# Designing a minibinder against a sugar phosphate isomerase

The target was a sugar phosphate isomerase from Nonomuraea.

Target sequence: MNEWTTQAVRQTRADPESAHRLFPQAERKGGPRARPALLALLDAGTIEALYRNGDAGERLSILRALPDLDLGPAALPIVEDALRTNDTRLIAAALGPYGSRWLDDHAFRQGVLKCVFMSIPLAEVDGLDRRHDAELTRMLADHAAERRAAGRTVPEDVLERLR

Starting binder: MFSDEEITRALVEAIRQYEGRGLEEVFEAAKELGLIDDSNAERFFREAKKHLKSSILRDEIDYFLERARR

Computed backbone of the complex, before any changes:
Amino acid sequence: MNEWTTQAVRQTRADPESAHRLFPQAERKGGPRARPALLALLDAGTIEALYRNGDAGERLSILRALPDLDLGPAALPIVEDALRTNDTRLIAAALGPYGSRWLDDHAFRQGVLKCVFMSIPLAEVDGLDRRHDAELTRMLADHAAERRAAGRTVPEDVLERLR
Amino acid sequence: MFSDEEITRALVEAIRQYEGRGLEEVFEAAKELGLIDDSNAERFFREAKKHLKSSILRDEIDYFLERARR
Repeated sequence: MNEWTTQAVRQTRADPESAHRLFPQAERKGGPRARPALLALLDAGTIEALYRNGDAGERLSILRALPDLDLGPAALPIVEDALRTNDTRLIAAALGPYGSRWLDDHAFRQGVLKCVFMSIPLAEVDGLDRRHDAELTRMLADHAAERRAAGRTVPEDVLERLR
Repeated sequence: MFSDEEITRALVEAIRQYEGRGLEEVFEAAKELGLIDDSNAERFFREAKKHLKSSILRDEIDYFLERARR
């Protein structure tokens, strides 16, 4: 860790409220490992506040760090918020290992459909083979039917899921 | 003058065309064509939702209406 990150970790250990000042500047000043290092010191409530107040890059850093933070399902509000955005990077990160582990079946299926809706390749979805069930097939088929009614084609990765 | 059924059908067709782009463009286009206005738009988007089977299209309508209420 560089000197900036060492000081930021020390300050955040002593006072977690420091993260609101330190987290936004951490990647620029501390490099790519600084944000995960700060997040590891924080509870889910503080992490959610950092997410909601953060820019797109800060939000993405949080989503990508979630699998390593040992929060159980407590960060699900962050994942669910990302799935409501139109930012393809946030959506894909929301369906990484943390989202795949903790989202309930309905929310996971909706996340998969959000990827199709946003033209995000289904290869981006962590654990899709494991979590694909008959209800997801029906939901994908309904969406494919809506695309065909609009005179649009259905992407090949979606068609593979309907076979 | 368009009937309620004609307006609903036009919105359903427009929503089916609009993936990944946000429903604000459908709303503005429908206003420009004189199909809806600010006072009746929510009613017509809710009616269109009833005719769509895709879970994600239905959710996107809900998200749009939630944002528009502000």

Nothing was measured at the bench: all structures and effects on binding were computed predictions.

## Around target Glu146 and Phe117

Round 1 introduced R16Q + S54N into the starting binder, which served as the template. Binder Arg16, in helix 1, had formed a salt bridge with target Glu146 and rested against Ala149. Binder Ser54, in a loop, had hydrogen-bonded to target His143 and touched Glu146. With these substitutions, predicted binding declined steeply. No reliable binding geometry emerged, and the damage could not be apportioned between the two changes.

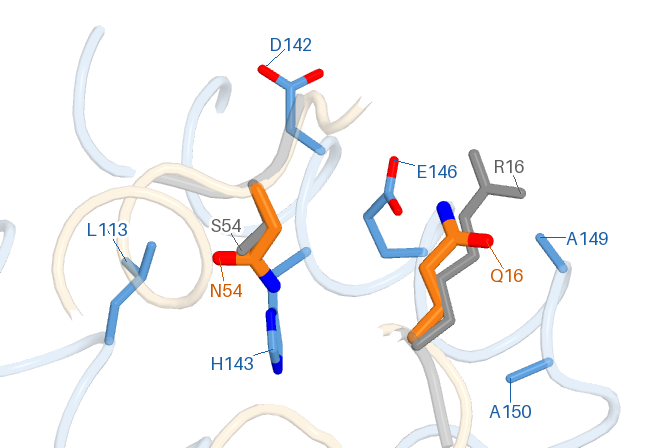
R16Q + S54N overlaid on the template's pose, with old side chains gray, new ones orange, and target residues, including His143, Glu146 and Ala149, blue. Here and below, any dashes link polar atoms that lie close in one sampled model; some don't hold up in repeat predictions, and the text doesn't count them.

Round 2 tested R16S alone, again replacing the arginine paired with target Glu146. Following this substitution, the binder was predicted to bind far less tightly, and it could not be placed with confidence. Serine is short and neutral, so it probably could neither reach the glutamate nor complement its charge.

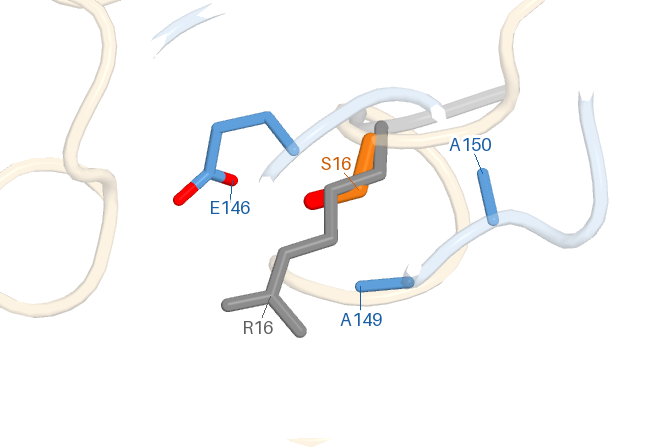
R16S overlaid on the template's pose, beside target Glu146, Ala149 and Ala150.

Round 3 made I56W in binder helix 4, where the isoleucine had nestled among target Leu113, Lys114, Phe117 and His143. Computed binding trailed that of the template. The variant's position on the target was uncertain, but the indole ring may have been too bulky for this site.

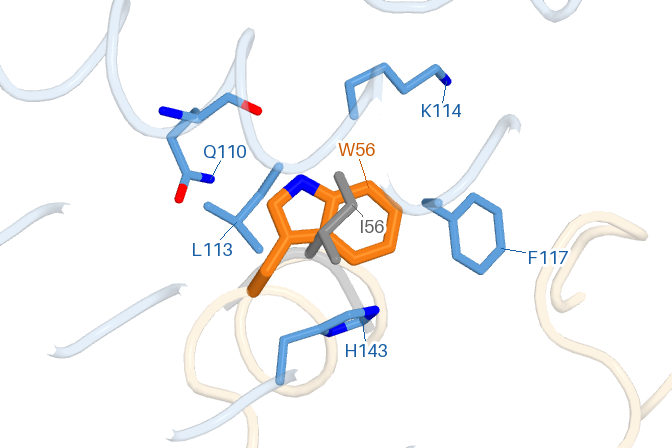
I56W among target Leu113, Lys114, Phe117 and His143.

Round 4 reversed a charge with E60K. Binder Glu60, in helix 4, had formed a salt bridge with target Lys114 and leaned on Phe117. Binding was expected to persist at about the same strength. The binder sat differently, however, with Lys60 against target Pro73 and Trp102 and hydrogen-bonded to the latter's backbone. The tie therefore did not show that lysine suited the original site, and Glu60 was retained.

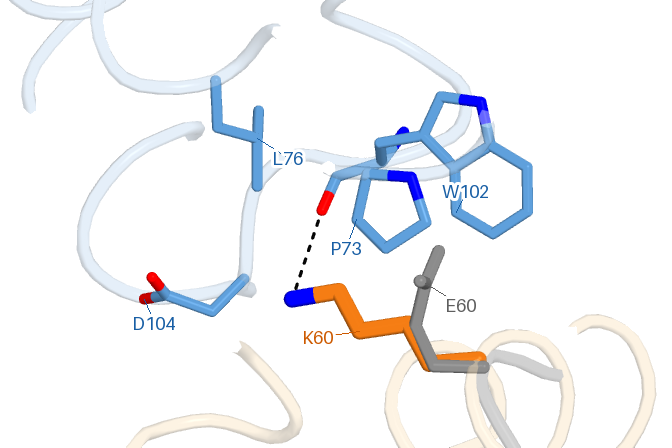
E60K near target Pro73 and Trp102, with the old binder overlaid on the new pose.

Round 5 combined R16E + L52R, replacing the binder's salt-bridge partner for target Glu146 and a loop leucine that had only grazed the same glutamate. The pair was expected to weaken the complex greatly, and it yielded no dependable pose. Repulsion between binder Glu16 and target Glu146 was a plausible cause, although L52R may have contributed.

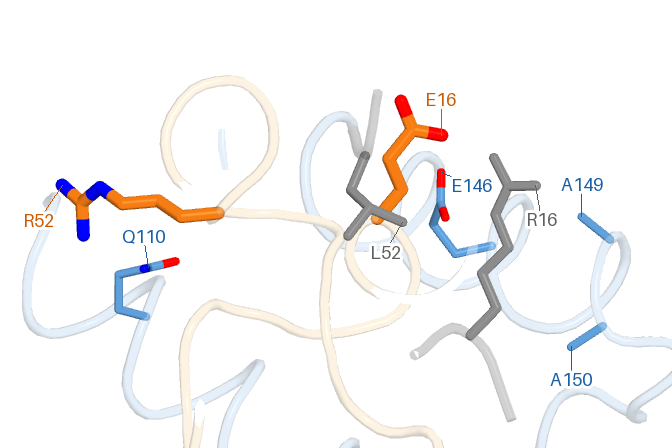
R16E + L52R overlaid on the template's pose, near target Gln110, Glu146 and Ala149.

Round 6 shortened a binder loop residue with E19D. The glutamate had lain against target Phe117 and formed salt bridges with Arg147 and Arg152. The variant was predicted to bind more tightly and became the template. Binder Asp19 only brushed target Phe117, Ser119 and Arg152, while binder Ser55 gained a backbone hydrogen bond to target Gln110. The shorter side chain perhaps let the binder settle better, but its own contacts did not explain the gain.

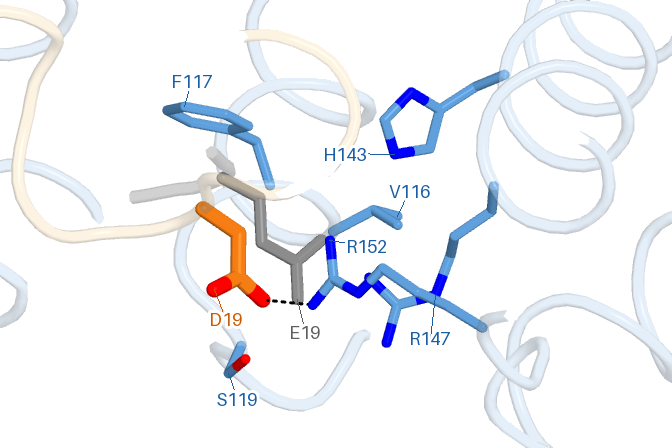
E19D beside target Phe117, Ser119, Arg147 and Arg152.

Round 7 tried R16Y + L57Y. Binder Arg16 still paired with target Glu146, and binder Leu57, in helix 4, lay against target Phe117 and Glu146. Modelled binding resembled that of the template, which was kept. Binder Tyr16 hydrogen-bonded to target Glu146, touched Ala150 and made a backbone hydrogen bond with Arg147. Binder Tyr57 met target Phe117, His143 and Glu146 and hydrogen-bonded to Arg147. Other contacts came and went, with binder Gln17 losing its bond to the backbone of target Ala150. Both substitutions could have been neutral, or one could have offset the other.

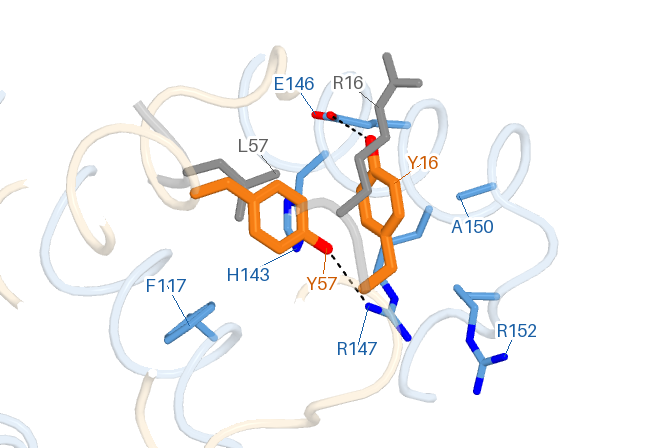
R16Y + L57Y with target Phe117, His143, Glu146, Arg147 and Ala150.

## The start of binder helix 4

Round 8 introduced S55P + D59Q, changing two binder residues that had each hydrogen-bonded to target Gln110. When the pair entered the template, predicted binding improved, and both were carried forward. Binder Pro55 rested on target Met139, while binder Gln59 kept a hydrogen bond to target Gln110. Farther away, binder Arg16 added contacts with target Glu146, Ala150 and Arg152. Proline often suits the first turn of a helix and offers a nonpolar surface to methionine, but neither substitution could be credited alone.

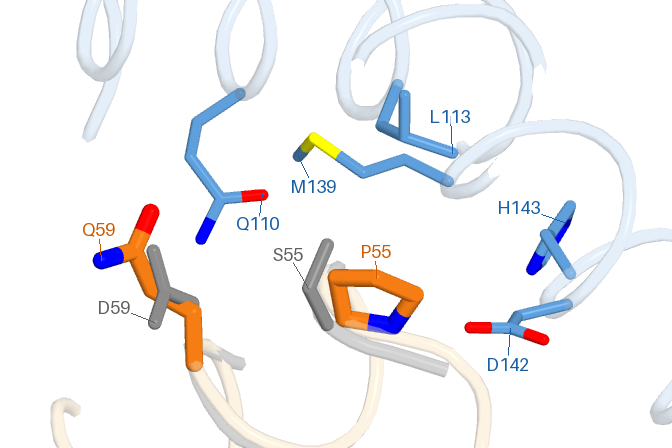
S55P + D59Q near target Gln110, Leu113 and Met139.

Round 9 made Q59L, replacing the binder amide that bonded to target Gln110. Following this substitution, the binder was expected to hold the target far less tightly. Leucine still touched Gln110 but could not hydrogen-bond through its side chain, and binder Arg16 lost its backbone bond with target Arg152. New contacts elsewhere did not compensate, which suggested that Gln110 needed a polar partner.

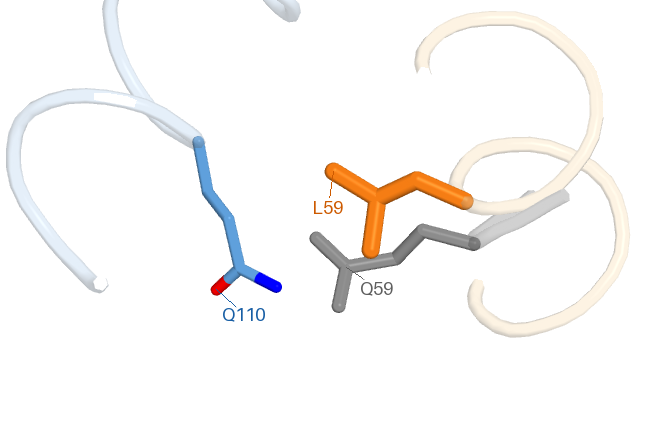
Q59L beside target Gln110.

Round 10 tested I56F at the binder position surrounded by target Leu113, Lys114, Phe117 and His143. Computed binding fell far behind that of the template. The ring reached target Gln110 and lost His143, and the binder shifted, rearranging the contacts of its Arg16 and Gln17 with target Ala150 and Arg152. Together with the tryptophan result, this suggested a site that fitted a branched aliphatic side chain better than a larger aromatic one.

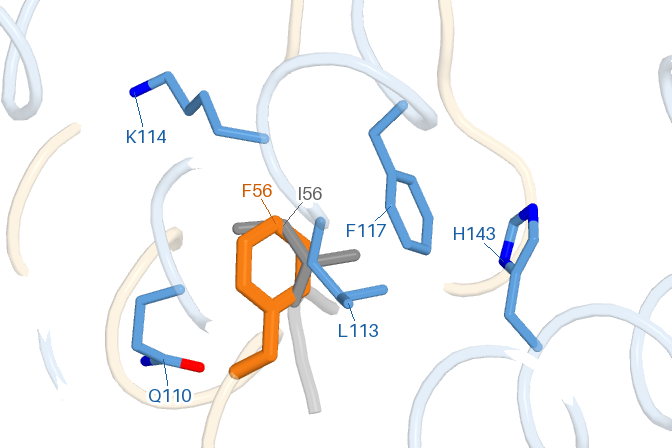
I56F with target Gln110, Leu113, Lys114, Phe117 and His143.

Round 11 applied L57Y by itself, replacing the binder leucine that touched target Phe117 and Glu146. The interaction was predicted to strengthen, and the variant became the template. Tyr57 kept both neighbours and added target His143, probably because its ring covered more surface. Binder Leu23, Glu24 and Ile56 also gained contacts with target Phe117, Asn86 and Val116, respectively. In hindsight, R16Y may have cancelled a similar benefit in round 7, although the template had changed in between.

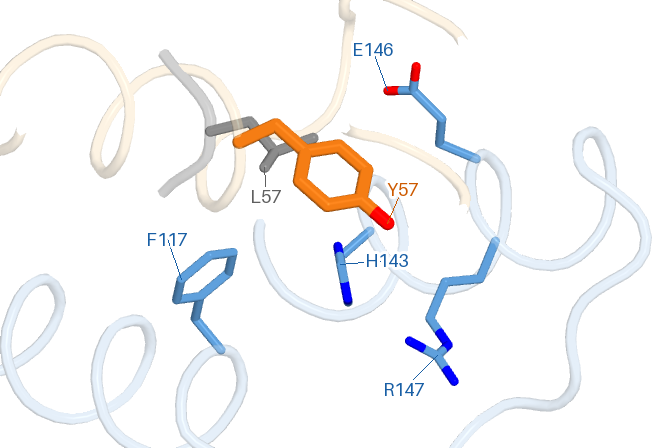
L57Y with target Phe117, His143, Glu146 and Arg147.

## The binder loops and the far end of helix 4

Round 12 restored the original loop residue with D19E. Binder Asp19 had made only glancing contact with target Ser119 and Arg152. The reversion was expected to weaken the complex, even though the salt bridges to target Arg147 and Arg152 returned. Such bridges may fail to repay the cost of shedding water and immobilizing long side chains. Aspartate, now favored in two backgrounds, stayed.

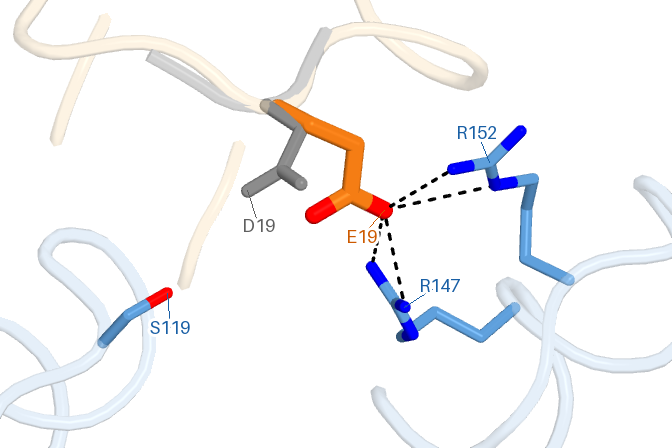
D19E near target Ser119, Arg147 and Arg152.

Round 13 removed a hydroxyl group with Y63F in helix 4, where the binder tyrosine had lain against target Arg84 and Lys114. The variant was predicted to bind more tightly than the template and replaced it. Phe63 kept the same partners, while binder Pro55 exchanged a contact with target Leu113 for one with Asp142. The contacts gave no clear explanation, though the hydroxyl may have been costly to bury.

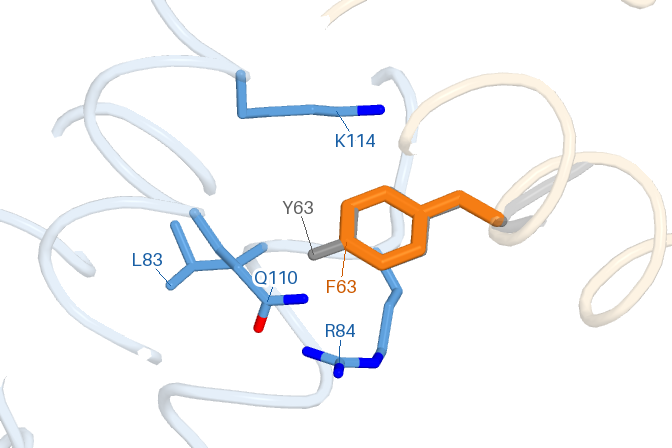
Y63F beside target Leu83, Arg84 and Lys114.

Round 14 made R67L one helical turn farther along. Binder Arg67 had hydrogen-bonded to target Asn86 and the backbone of Arg84, while lying near the like charge of Lys114. With leucine introduced, modelled binding declined sharply. Leu67 scarcely reached target Arg84, and binder Arg70 lost its salt bridge with target Asp81. These polar links apparently mattered more than any relief of charge repulsion.

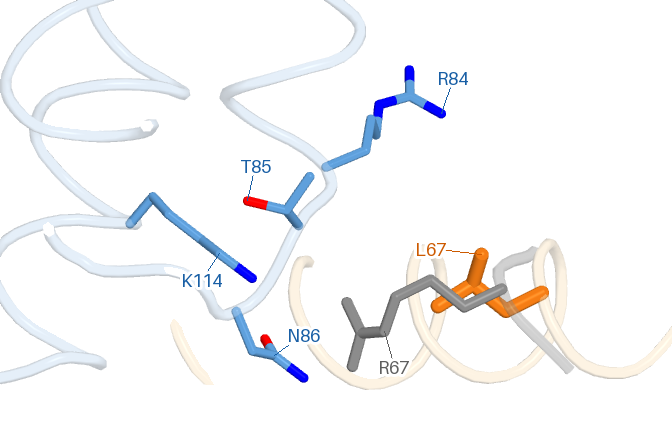
R67L with target Arg84, Thr85, Asn86 and Lys114.

Round 15 combined F63Y + R67L, altering both the binder ring that lay on target Arg84 and Lys114 and the arginine bonded to target Arg84 and Asn86. Following these substitutions, the binder was predicted to bind far less tightly than the template. Tyr63 kept the ring's partners, but Leu67 merely skimmed target Arg84 and Asn86. The restored hydroxyl evidently could not make up for the missing arginine.

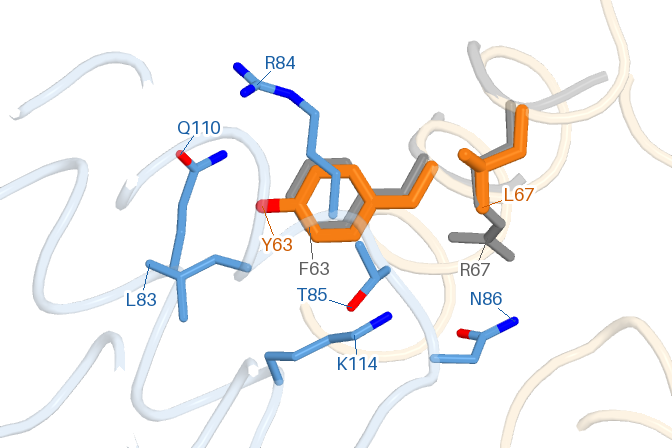
F63Y + R67L near target Arg84, Asn86 and Lys114.

Round 16 tested K53H at a binder loop residue whose backbone had hydrogen-bonded to target Glu146. Predicted binding trailed that of the template, so lysine stayed. His53 preserved the backbone bond, leaving the decline unexplained by the contacts.

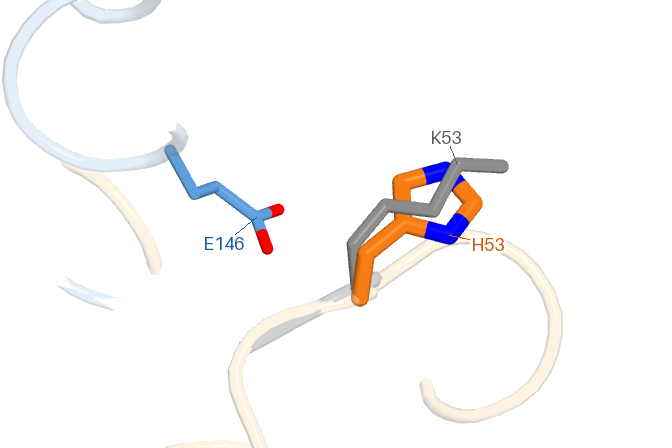
K53H beside target Glu146.

## The whole interface

The best design was the template from round 13, carrying E19D + S55P + L57Y + D59Q + Y63F. It was predicted to bind far better than the starting binder, with a confidently modelled interface.

Final binder: MFSDEEITRALVEAIRQYDGRGLEEVFEAAKELGLIDDSNAERFFREAKKHLKSPIYRQEIDFFLERARR

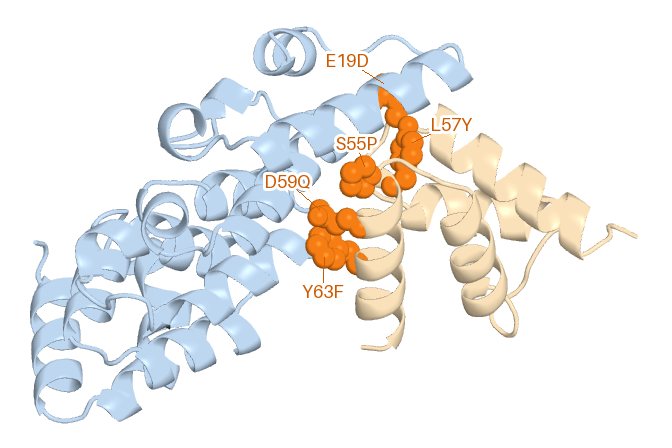
The final complex, with the target pale blue, the binder pale orange and the side chains that differ from the start as orange spheres.

The predictions favored a binder whose helix 4 carried the central packing. Binder Ile56 fitted among target Leu113, Val116, Phe117 and His143, with the broader Tyr57 beside it and the nonpolar ring of Phe63 against target Arg84 and Lys114. Binder Pro55 and Gln59 were favored as a pair, with position 59 calling for a hydrogen-bonding side chain opposite target Gln110.

Around this core, the predictions favored binder Arg16 opposite target Glu146, binder Arg67 reaching target Asn86 and the Arg84 backbone, and Asp19 and Lys53 in the binder loops. Binder Ser54 and Glu60 kept their bonds to target His143 and Lys114, respectively, although neither was shown to be essential. The choices to avoid were bulky aromatics at binder position 56, leucine at 59 or 67, histidine at 53, and serine or probably an acid at 16. Glutamate at 19 was also disfavored despite its salt bridges, so additional contacts did not by themselves mean tighter predicted binding.